Researcher: A lysine in a loop near the target's N-terminus sits where VH and VL meet. The target is an archaeal Nmd3 N-terminal domain-containing protein, and the binder is an antibody Fv, numbered sequentially along each chain.

Target: MSKSTHFNNPKYFEAIIQLRPYNQEVFEFIEKQIQNKNNQEYFISKIEELKTGIDIYFSSQRYARTLGQLLKRKFPKGELLITKKMHTRDRMTDRELSRATVLFRLKKKRDDVKEE

Starting design: VH: EVQLVESGGGLVKPGGSLRLSCAASGFKFMFHWMHWVRQTPEKRLEWVATINHSGTRTYFPDSVKGRFTISRDNAKNSLYLQMNSLRAEDTAVYYCARDSPVDEEDYYNVIDVWGQGTTVTVSS VL: DIVMTQTPLSLSVTPGQPASISCKSSQRILDIYGDTYLNWYLQKPGQSPQLLIYYVSNRFSGVPDRFSGSGSGTDFTLKISRVEAEDVGVYYCMQDLQHPFTFGGGTKVEIK

Here is the predicted structure of the unmutated complex.
């Protein structure tokens, strides 16, 4: 992402990090990683609370994918699923116009659950 | 129900300071960006400050940058505006405002809830 | 800064008649995904502003369908198909694409 095109748009996002369910420790880990990276282009632009968890709208698709891998390493019992949706293609800016979903799911009620 | 209640307004002399508070309830405060927006006696609306959900990013227009500070206490569901070096042109009704998703299908978020406002008068 | 210019400054409307308010931005308020960050607020007498329309044309929850927004580029319009007594107040357009967020000067709508 170029600084000149999206730096001043606080609502800009390229990825949605989905936590299922909400877990404070996981959320705080994500925030700490973003803070430690200390990059103005890496920010959470919106958080949406859902019955099943939260959606974290994040400015960088690349770093959102990295955060997903960091989550899997920190919380190895979690499940990670990354999908990509082509939104559109802007030939004038030579930019990929797509968004990624980074789903991180924790087992919550029963570890011996339905089907192993 | 979502509520935002501002307090701390009053009469202050030029050069003085004032701290505004906003008590939030009825939603998960820690997940929302928050704003201060003021309305001048001429009824113009002016954005004054923005703070992200965690308080790690703040934004101000040039007219108040360096004089105003925005902060939040997520444990107390409270938003604050510290105003220093006040000037006559800062006289306004100050609104606390919530930024929130309004349509999950279209990924939109916008200022959707405003408090009742608190009046700040800066005069000799 | 993106300057938002509203016209007219005031409207006096016979009940049941249409009203139209123009908002022009000094530059495009469009992101690379095609979303245009133009919102409309109504401030009724004695009240704080309330959201009517977000992102040009989307009615906020509870807003009657007689309100509609349209426009593109730098030119935007709010229309009220049949003005009612409860529609009295000051209407503001607003851009929240980039800081500083800016509002139009307002359009006062009255019933005559």
């Amino acid at each position: 992402m170029s600084k000149s095109t999206h730096f001043n748009n606080p609502k800009y996002f390229e990825a949605i990090i989905q936590l299922r369910p909400y877990n404070q420790e996981v959320f705080e880990f994500i925030e700490k990683q973003i803070q430690n990276k200390n990059n103005q282009e890496y920010f959470i632009s919106k958080i949406e609370e859902l019955k099943t968890g939260i959606d974290i709208y994040f400015s960088s698709q690349r770093y959102a994918r990295t955060l997903g891998q960091l989550l899997k390493r920190k919380f190895p019992k979690g499940e990670l699923l990354i999908t990509k949706k082509m939104h559109t293609r802007d030939r004038m800016t030579d930019r990929e116009l797509s968004r990624a979903t980074v789903l991180f799911r924790l087992k919550k009620k029963r570890d011996d659950v339905k089907e192993e | 129900e979502v509520q935002l209640v501002e307090s701390g307004g009053g009469l202050v002399k030029p050069g003085g300071s004032l701290r505004l508070s906003c008590a939030a309830s009825g939603f998960k405060f820690m997940f929302h960006w928050m704003h201060w927006v003021r309305q001048t006696p001429e009824k113009r609306l002016e954005w004054v400050a923005t703070i992200n959900h965690s308080g790690t990013r703040t934004y101000f227009p040039d007219s108040v940058k360096g004089r105003f500070t925005i902060s939040r206490d997520n444990a107390k569901n409270s938003l604050y505006l510290q105003m220093n070096s006040l000037r006559a042109e800062d006289t306004a009704v100050y609104y606390c405002a919530r930024d929130s998703p309004v349509d999950e299908e279209d990924y939109y978020n916008v200022i959707d809830v405003w408090g009742q406002g608190t009046t700040v008068t800066v005069s000799s | 800064d993106i300057v938002m210019t509203q016209t007219p400054l005031s409207l006096s409307v016979t009940p049941g008649q249409p009203a139209s308010i123009s908002c022009k931005s000094s530059q495009r308020i469009l992101d690379i995904y095609g979303d245009t960050y133009l919102n409309w607020y109504l401030q009724k007498p004695g009240q704080s502003p309330q959201l009517l329309i977000y992102y040009v044309s989307n009615r906020f929850s509870g807003v009657p369908d007689r309100f509609s927004g349209s426009g593109s580029g730098t030119d935007f319009t709010l229309k009220i198909s049949r003005v009612e007594a409860e529609d009295v107040g000051v209407y503001y357009c607003m851009q929240d694409l980039q800081h500083p967020f800016t509002f139009g000067g307002g359009t006062k709508v009255e019933i005559k």

What surrounds that lysine?

Modeller: Target K11 is flanked by VH N109, VL Y37 and VL D96. All the structures and binding effects here are computed, not measured.

Researcher: What does D to N at VL position 96 do?

Modeller: It is predicted to be strongly deleterious. The aspartate forms a salt bridge with target K11, while the asparagine design cannot be placed reliably on the target. The two side chains are similar in size, so the lost charge is the likely cause.

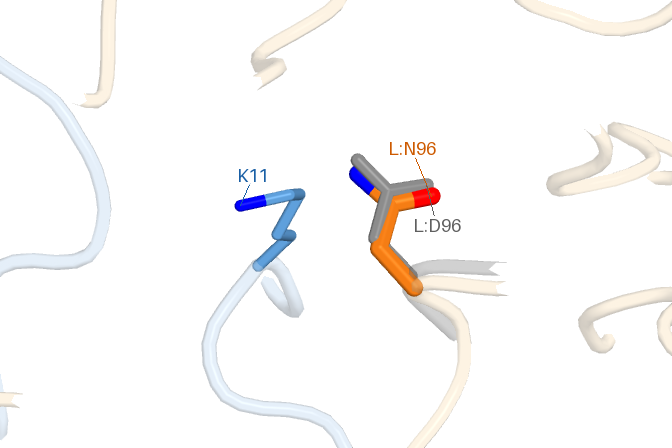
D to N at VL position 96 beside target K11, with the old side chain gray, the new one orange and the target blue. Dashes in these pictures mark polar contacts in a single prediction; the text follows the consensus of the predictions, so the two can differ.

Researcher: And Y to T at VL position 33?

Modeller: The prediction is again strongly deleterious. The tyrosine rests against target Y12, H87, L97 and R99, and its backbone hydrogen-bonds to H87. Threonine yields no dependable complex, perhaps because it is too short to span that surface. The starting design remains the current lead.

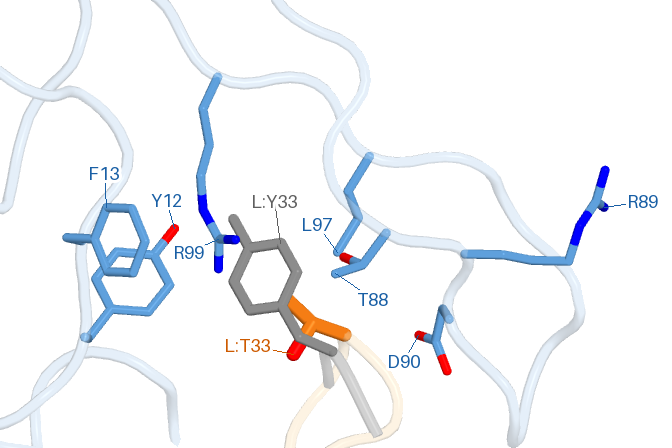
Y to T at VL position 33, with target Y12, L97 and R99.

Researcher: What about H to F at VL position 99?

Modeller: That is predicted to be beneficial, and it becomes the current lead. Both rings lie against target P10, but the new residue adds a backbone-to-backbone hydrogen bond with target N8. A nonpolar ring may suit the proline better. The gain comes despite two lost hydrogen bonds, from VH Y108 to target K46 and from VL Y37 to target N9.

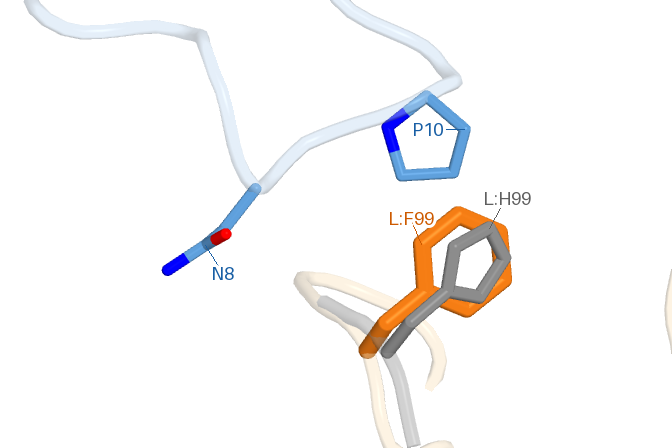
H to F at VL position 99, with target N8 and P10.

Researcher: How does VH take S to T at position 54 together with N to D at position 109?

Modeller: The pair is predicted to be strongly deleterious and is dropped. Beforehand, VH S54 grazes target E31, while VH N109 contacts target K11 and K46, with a backbone hydrogen bond to K11. Afterwards there is no trustworthy structure to inspect, and neither substitution can be blamed alone.

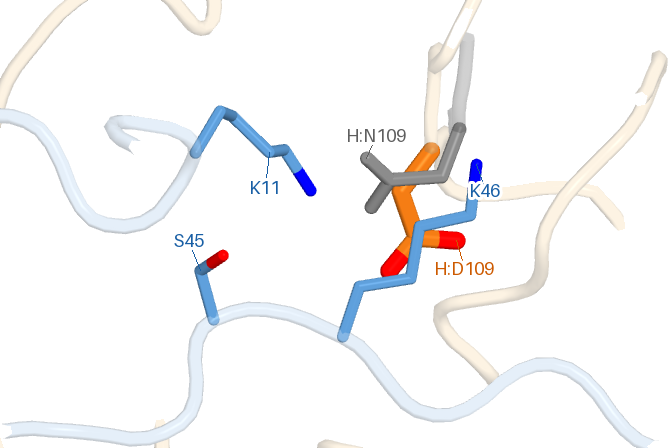
N to D at VH position 109, with target K11, S45 and K46.

Researcher: What about N to S at VH position 109, by itself?

Modeller: This one is predicted to be beneficial and joins the current lead. Serine keeps the backbone bond to target K11 and the contact with K46. It no longer presses against K11, and neither does VL D96, but VH D99 gains a salt bridge to that lysine. VH Y108 also recovers its backbone bond to K46. The smaller side chain plausibly gives K11 room to settle.

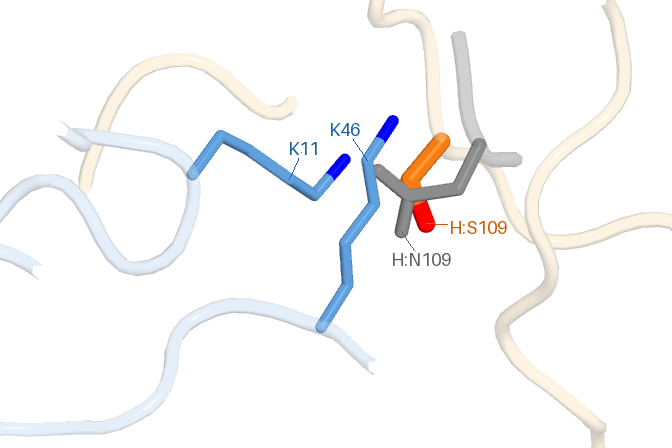
N to S at VH position 109, with target K11 and K46.

Researcher: And I to D at VL position 32?

Modeller: The predicted effect is neutral, so isoleucine stays. Contact with target Y12 gives way to a salt bridge with target R89, apparently an even trade.

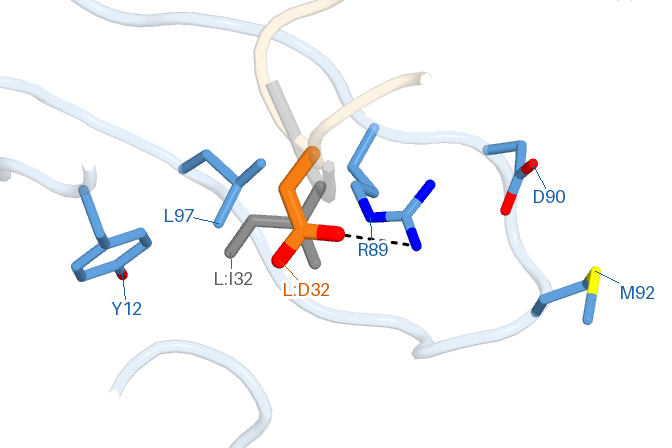
I to D at VL position 32, with target Y12 and R89.

Researcher: Suppose VL takes Y to W at position 37 and L to E at position 97?

Modeller: Together they are predicted to be deleterious, and neither is kept. Either ring at 37 lies against target K11, and either residue at 97 only skims target N8, N9 and P10. Elsewhere, VL D96 regains close contact with K11, and VH Y107 loses target I16. These shifts do not single out a cause.

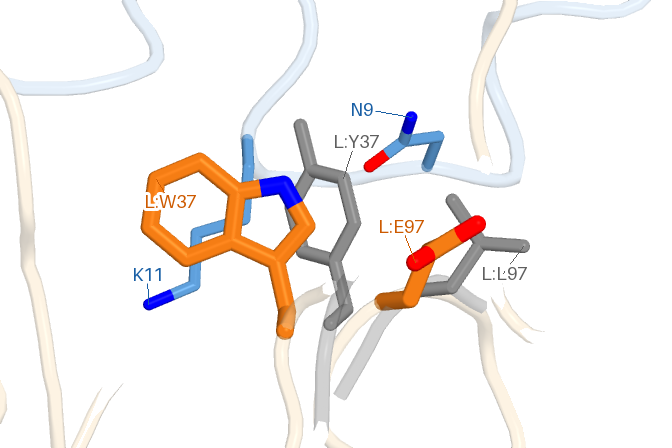
Y to W at VL position 37 and L to E at VL position 97, with target N9 and K11.

Researcher: What does V to A at VH position 110 do?

Modeller: It is predicted to be neutral. Both side chains hardly reach target K11, so trimming probably removes little that matters. The current lead keeps valine.

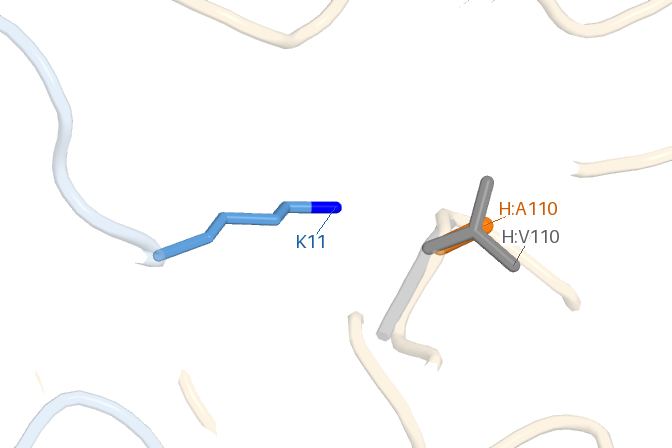
V to A at VH position 110, with target K11.

Researcher: How does Y to T at VL position 33 fare on the current lead?

Modeller: Here too it is predicted to be strongly deleterious. Tyrosine now contacts target Y12 and R99, whereas threonine reaches only target L97. The same outcome in two backgrounds suggests that this patch needs the broad aromatic ring.

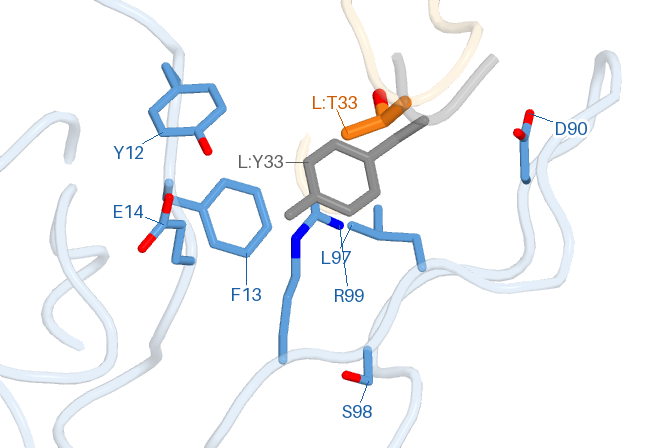
Y to T at VL position 33, with target Y12, L97, S98 and R99.

Researcher: And Y to Q at VH position 108?

Modeller: A deleterious effect is predicted, so tyrosine stays. Its backbone hydrogen bond to target K46 dwindles to a glancing contact with glutamine. Since the bond comes from the main chain, the ring may help by holding the loop in position.

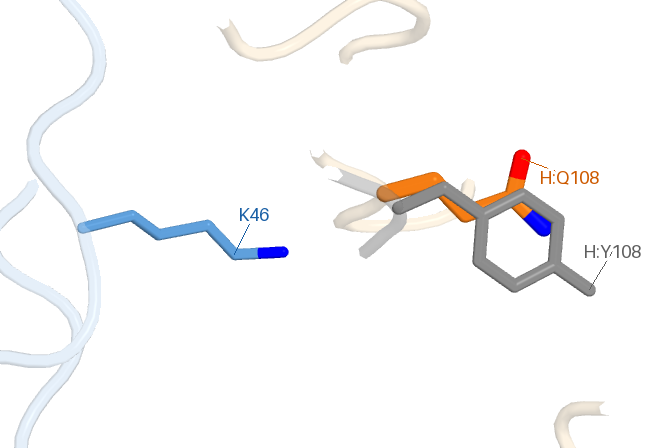
Y to Q at VH position 108, with target K46.

Researcher: What about Y to G at VH position 107?

Modeller: It is predicted to be beneficial and is carried forward. Glycine gives up the ring's contacts with target F13, I16 and Y57 but keeps the backbone bond to K46. VH E104 also comes up against target E48, bringing like charges together. The contacts do not explain the gain, though glycine's flexibility might ease strain in CDR-H3.

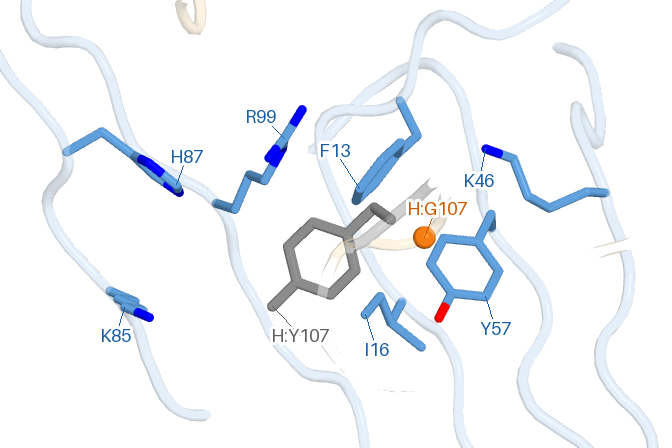
Y to G at VH position 107, with target F13, I16, K46 and Y57.

Researcher: How about S to E at VH position 54?

Modeller: That design is predicted to be deleterious and is set aside. Serine only brushes E31 on the target's helix, whereas glutamate presses against it. Repulsion between the two carboxylates is the likely cost.

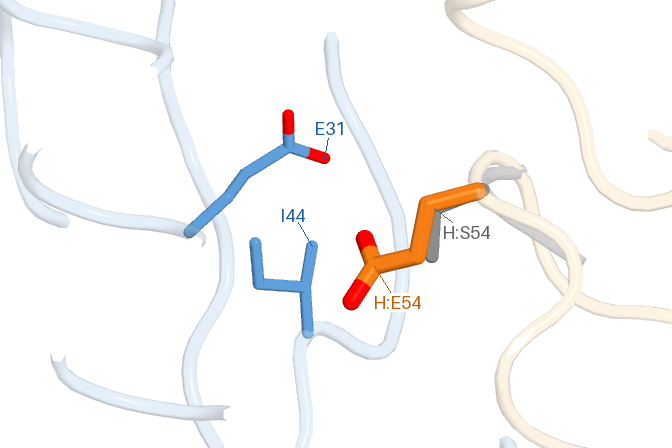
S to E at VH position 54, with target E31 and I44.

Researcher: What if VH takes E to S at position 104 and D to R at position 106?

Modeller: The combination is predicted to be beneficial and becomes the current lead. At 104, a hydrogen bond to target E48 replaces the close approach of two acids. At 106, both residues make only marginal contact with target F13. Relief of repulsion is a reasonable inference, but both substitutions make the loop less negative, so the credit cannot be divided.

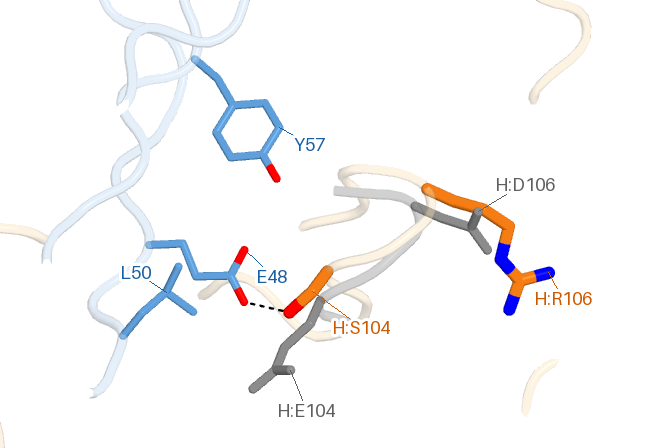
E to S at VH position 104 and D to R at VH position 106, with target E48, L50 and Y57.

Researcher: And I to P at VL position 32?

Modeller: The prediction is neutral, and the current lead stands. Isoleucine and proline both rest on target Y12 and L97, so either nonpolar shape seems to serve.

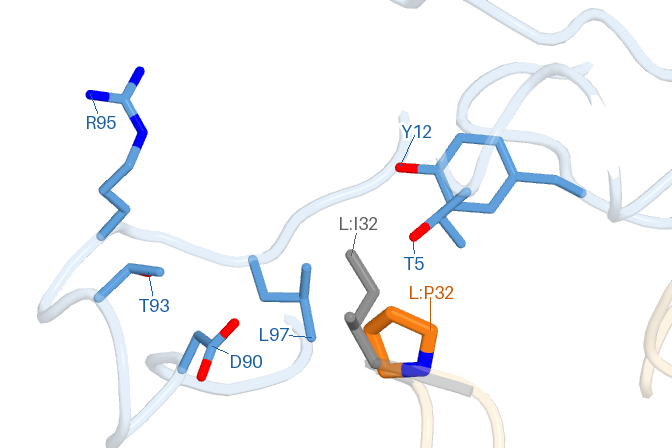
I to P at VL position 32, with target Y12 and L97.

Researcher: What does H to W at VH position 53 do?

Modeller: It is predicted to be deleterious, so histidine stays. Histidine hydrogen-bonds to target E31 and sits against I44 and I47. Tryptophan keeps both isoleucines and leans on target F27 and E31, but the hydrogen bond goes, and VH M30 loses its contact with F27. The larger ring seems to crowd out a neighbour while giving up a polar interaction.

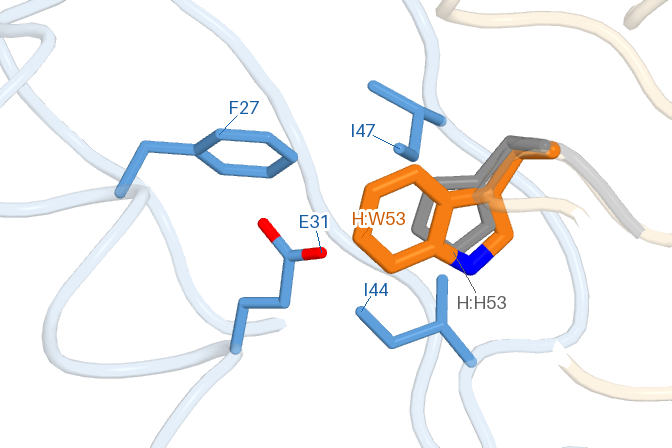
H to W at VH position 53, with target F27, E31, I44 and I47.

Researcher: And L to N at VL position 97?

Modeller: The predicted effect is deleterious, and leucine is retained. Its faint contacts with target N8, N9 and P10 shrink to N9 and P10, while VH S109 gains a hydrogen bond to target K11. That hardly explains the loss, though leucine may help shape CDR-L3.

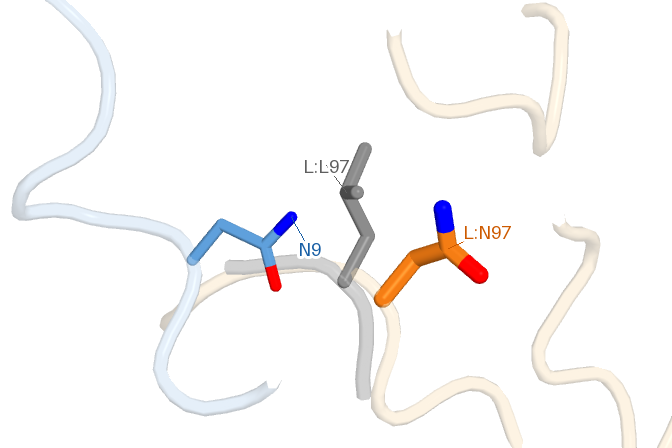
L to N at VL position 97, with target N9.

Researcher: Which design ranks highest overall?

Modeller: The one with H to F at VL position 99 and, in VH, E to S at position 104, D to R at position 106, Y to G at position 107 and N to S at position 109. Against the start, that set is predicted to be strongly beneficial, and its interface is modelled with confidence.

Its sequence: VH: EVQLVESGGGLVKPGGSLRLSCAASGFKFMFHWMHWVRQTPEKRLEWVATINHSGTRTYFPDSVKGRFTISRDNAKNSLYLQMNSLRAEDTAVYYCARDSPVDSERGYSVIDVWGQGTTVTVSS VL: DIVMTQTPLSLSVTPGQPASISCKSSQRILDIYGDTYLNWYLQKPGQSPQLLIYYVSNRFSGVPDRFSGSGSGTDFTLKISRVEAEDVGVYYCMQDLQFPFTFGGGTKVEIK

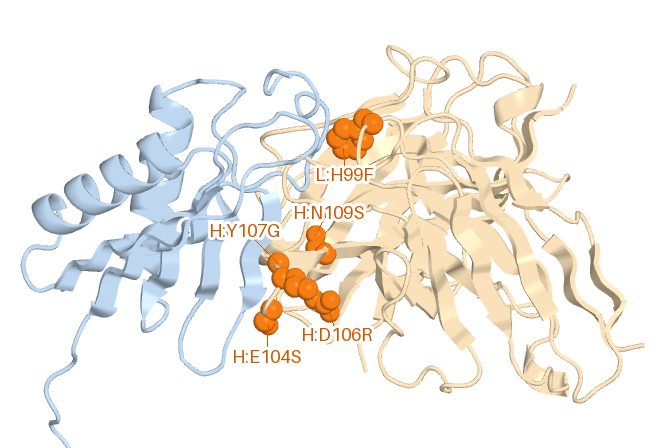
The whole final complex, with the target pale blue, the binder pale orange and the side chains that differ from the start as orange spheres.

Researcher: So what does this target want from a binder?

Modeller: The predictions favor acids at VL 96 and VH 99 around target K11, with a small serine at VH 109 beside them. They favor aromatic rings at VL 99, against target P10, and at VL 33, across target Y12, L97 and R99. In the best model, VH F31 also covers a largely hydrophobic patch including target Y22, F27 and I47, while VH W33 and R57 hydrogen-bond to the target's backbone, although no substitution tests those three.

Near target K46 and E48, the favored CDR-H3 has glycine at 107, tyrosine at 108, and serine at 104 paired with arginine at 106. Target E31 is best served by a hydrogen-bonding histidine at VH 53. VL 32 and VH 110 tolerate the alternatives tried. The predictions disfavor neutralizing VL 96, shrinking VL 33, enlarging VH 53, making VL 97 polar, and placing an acid against target E31 or, probably, E48.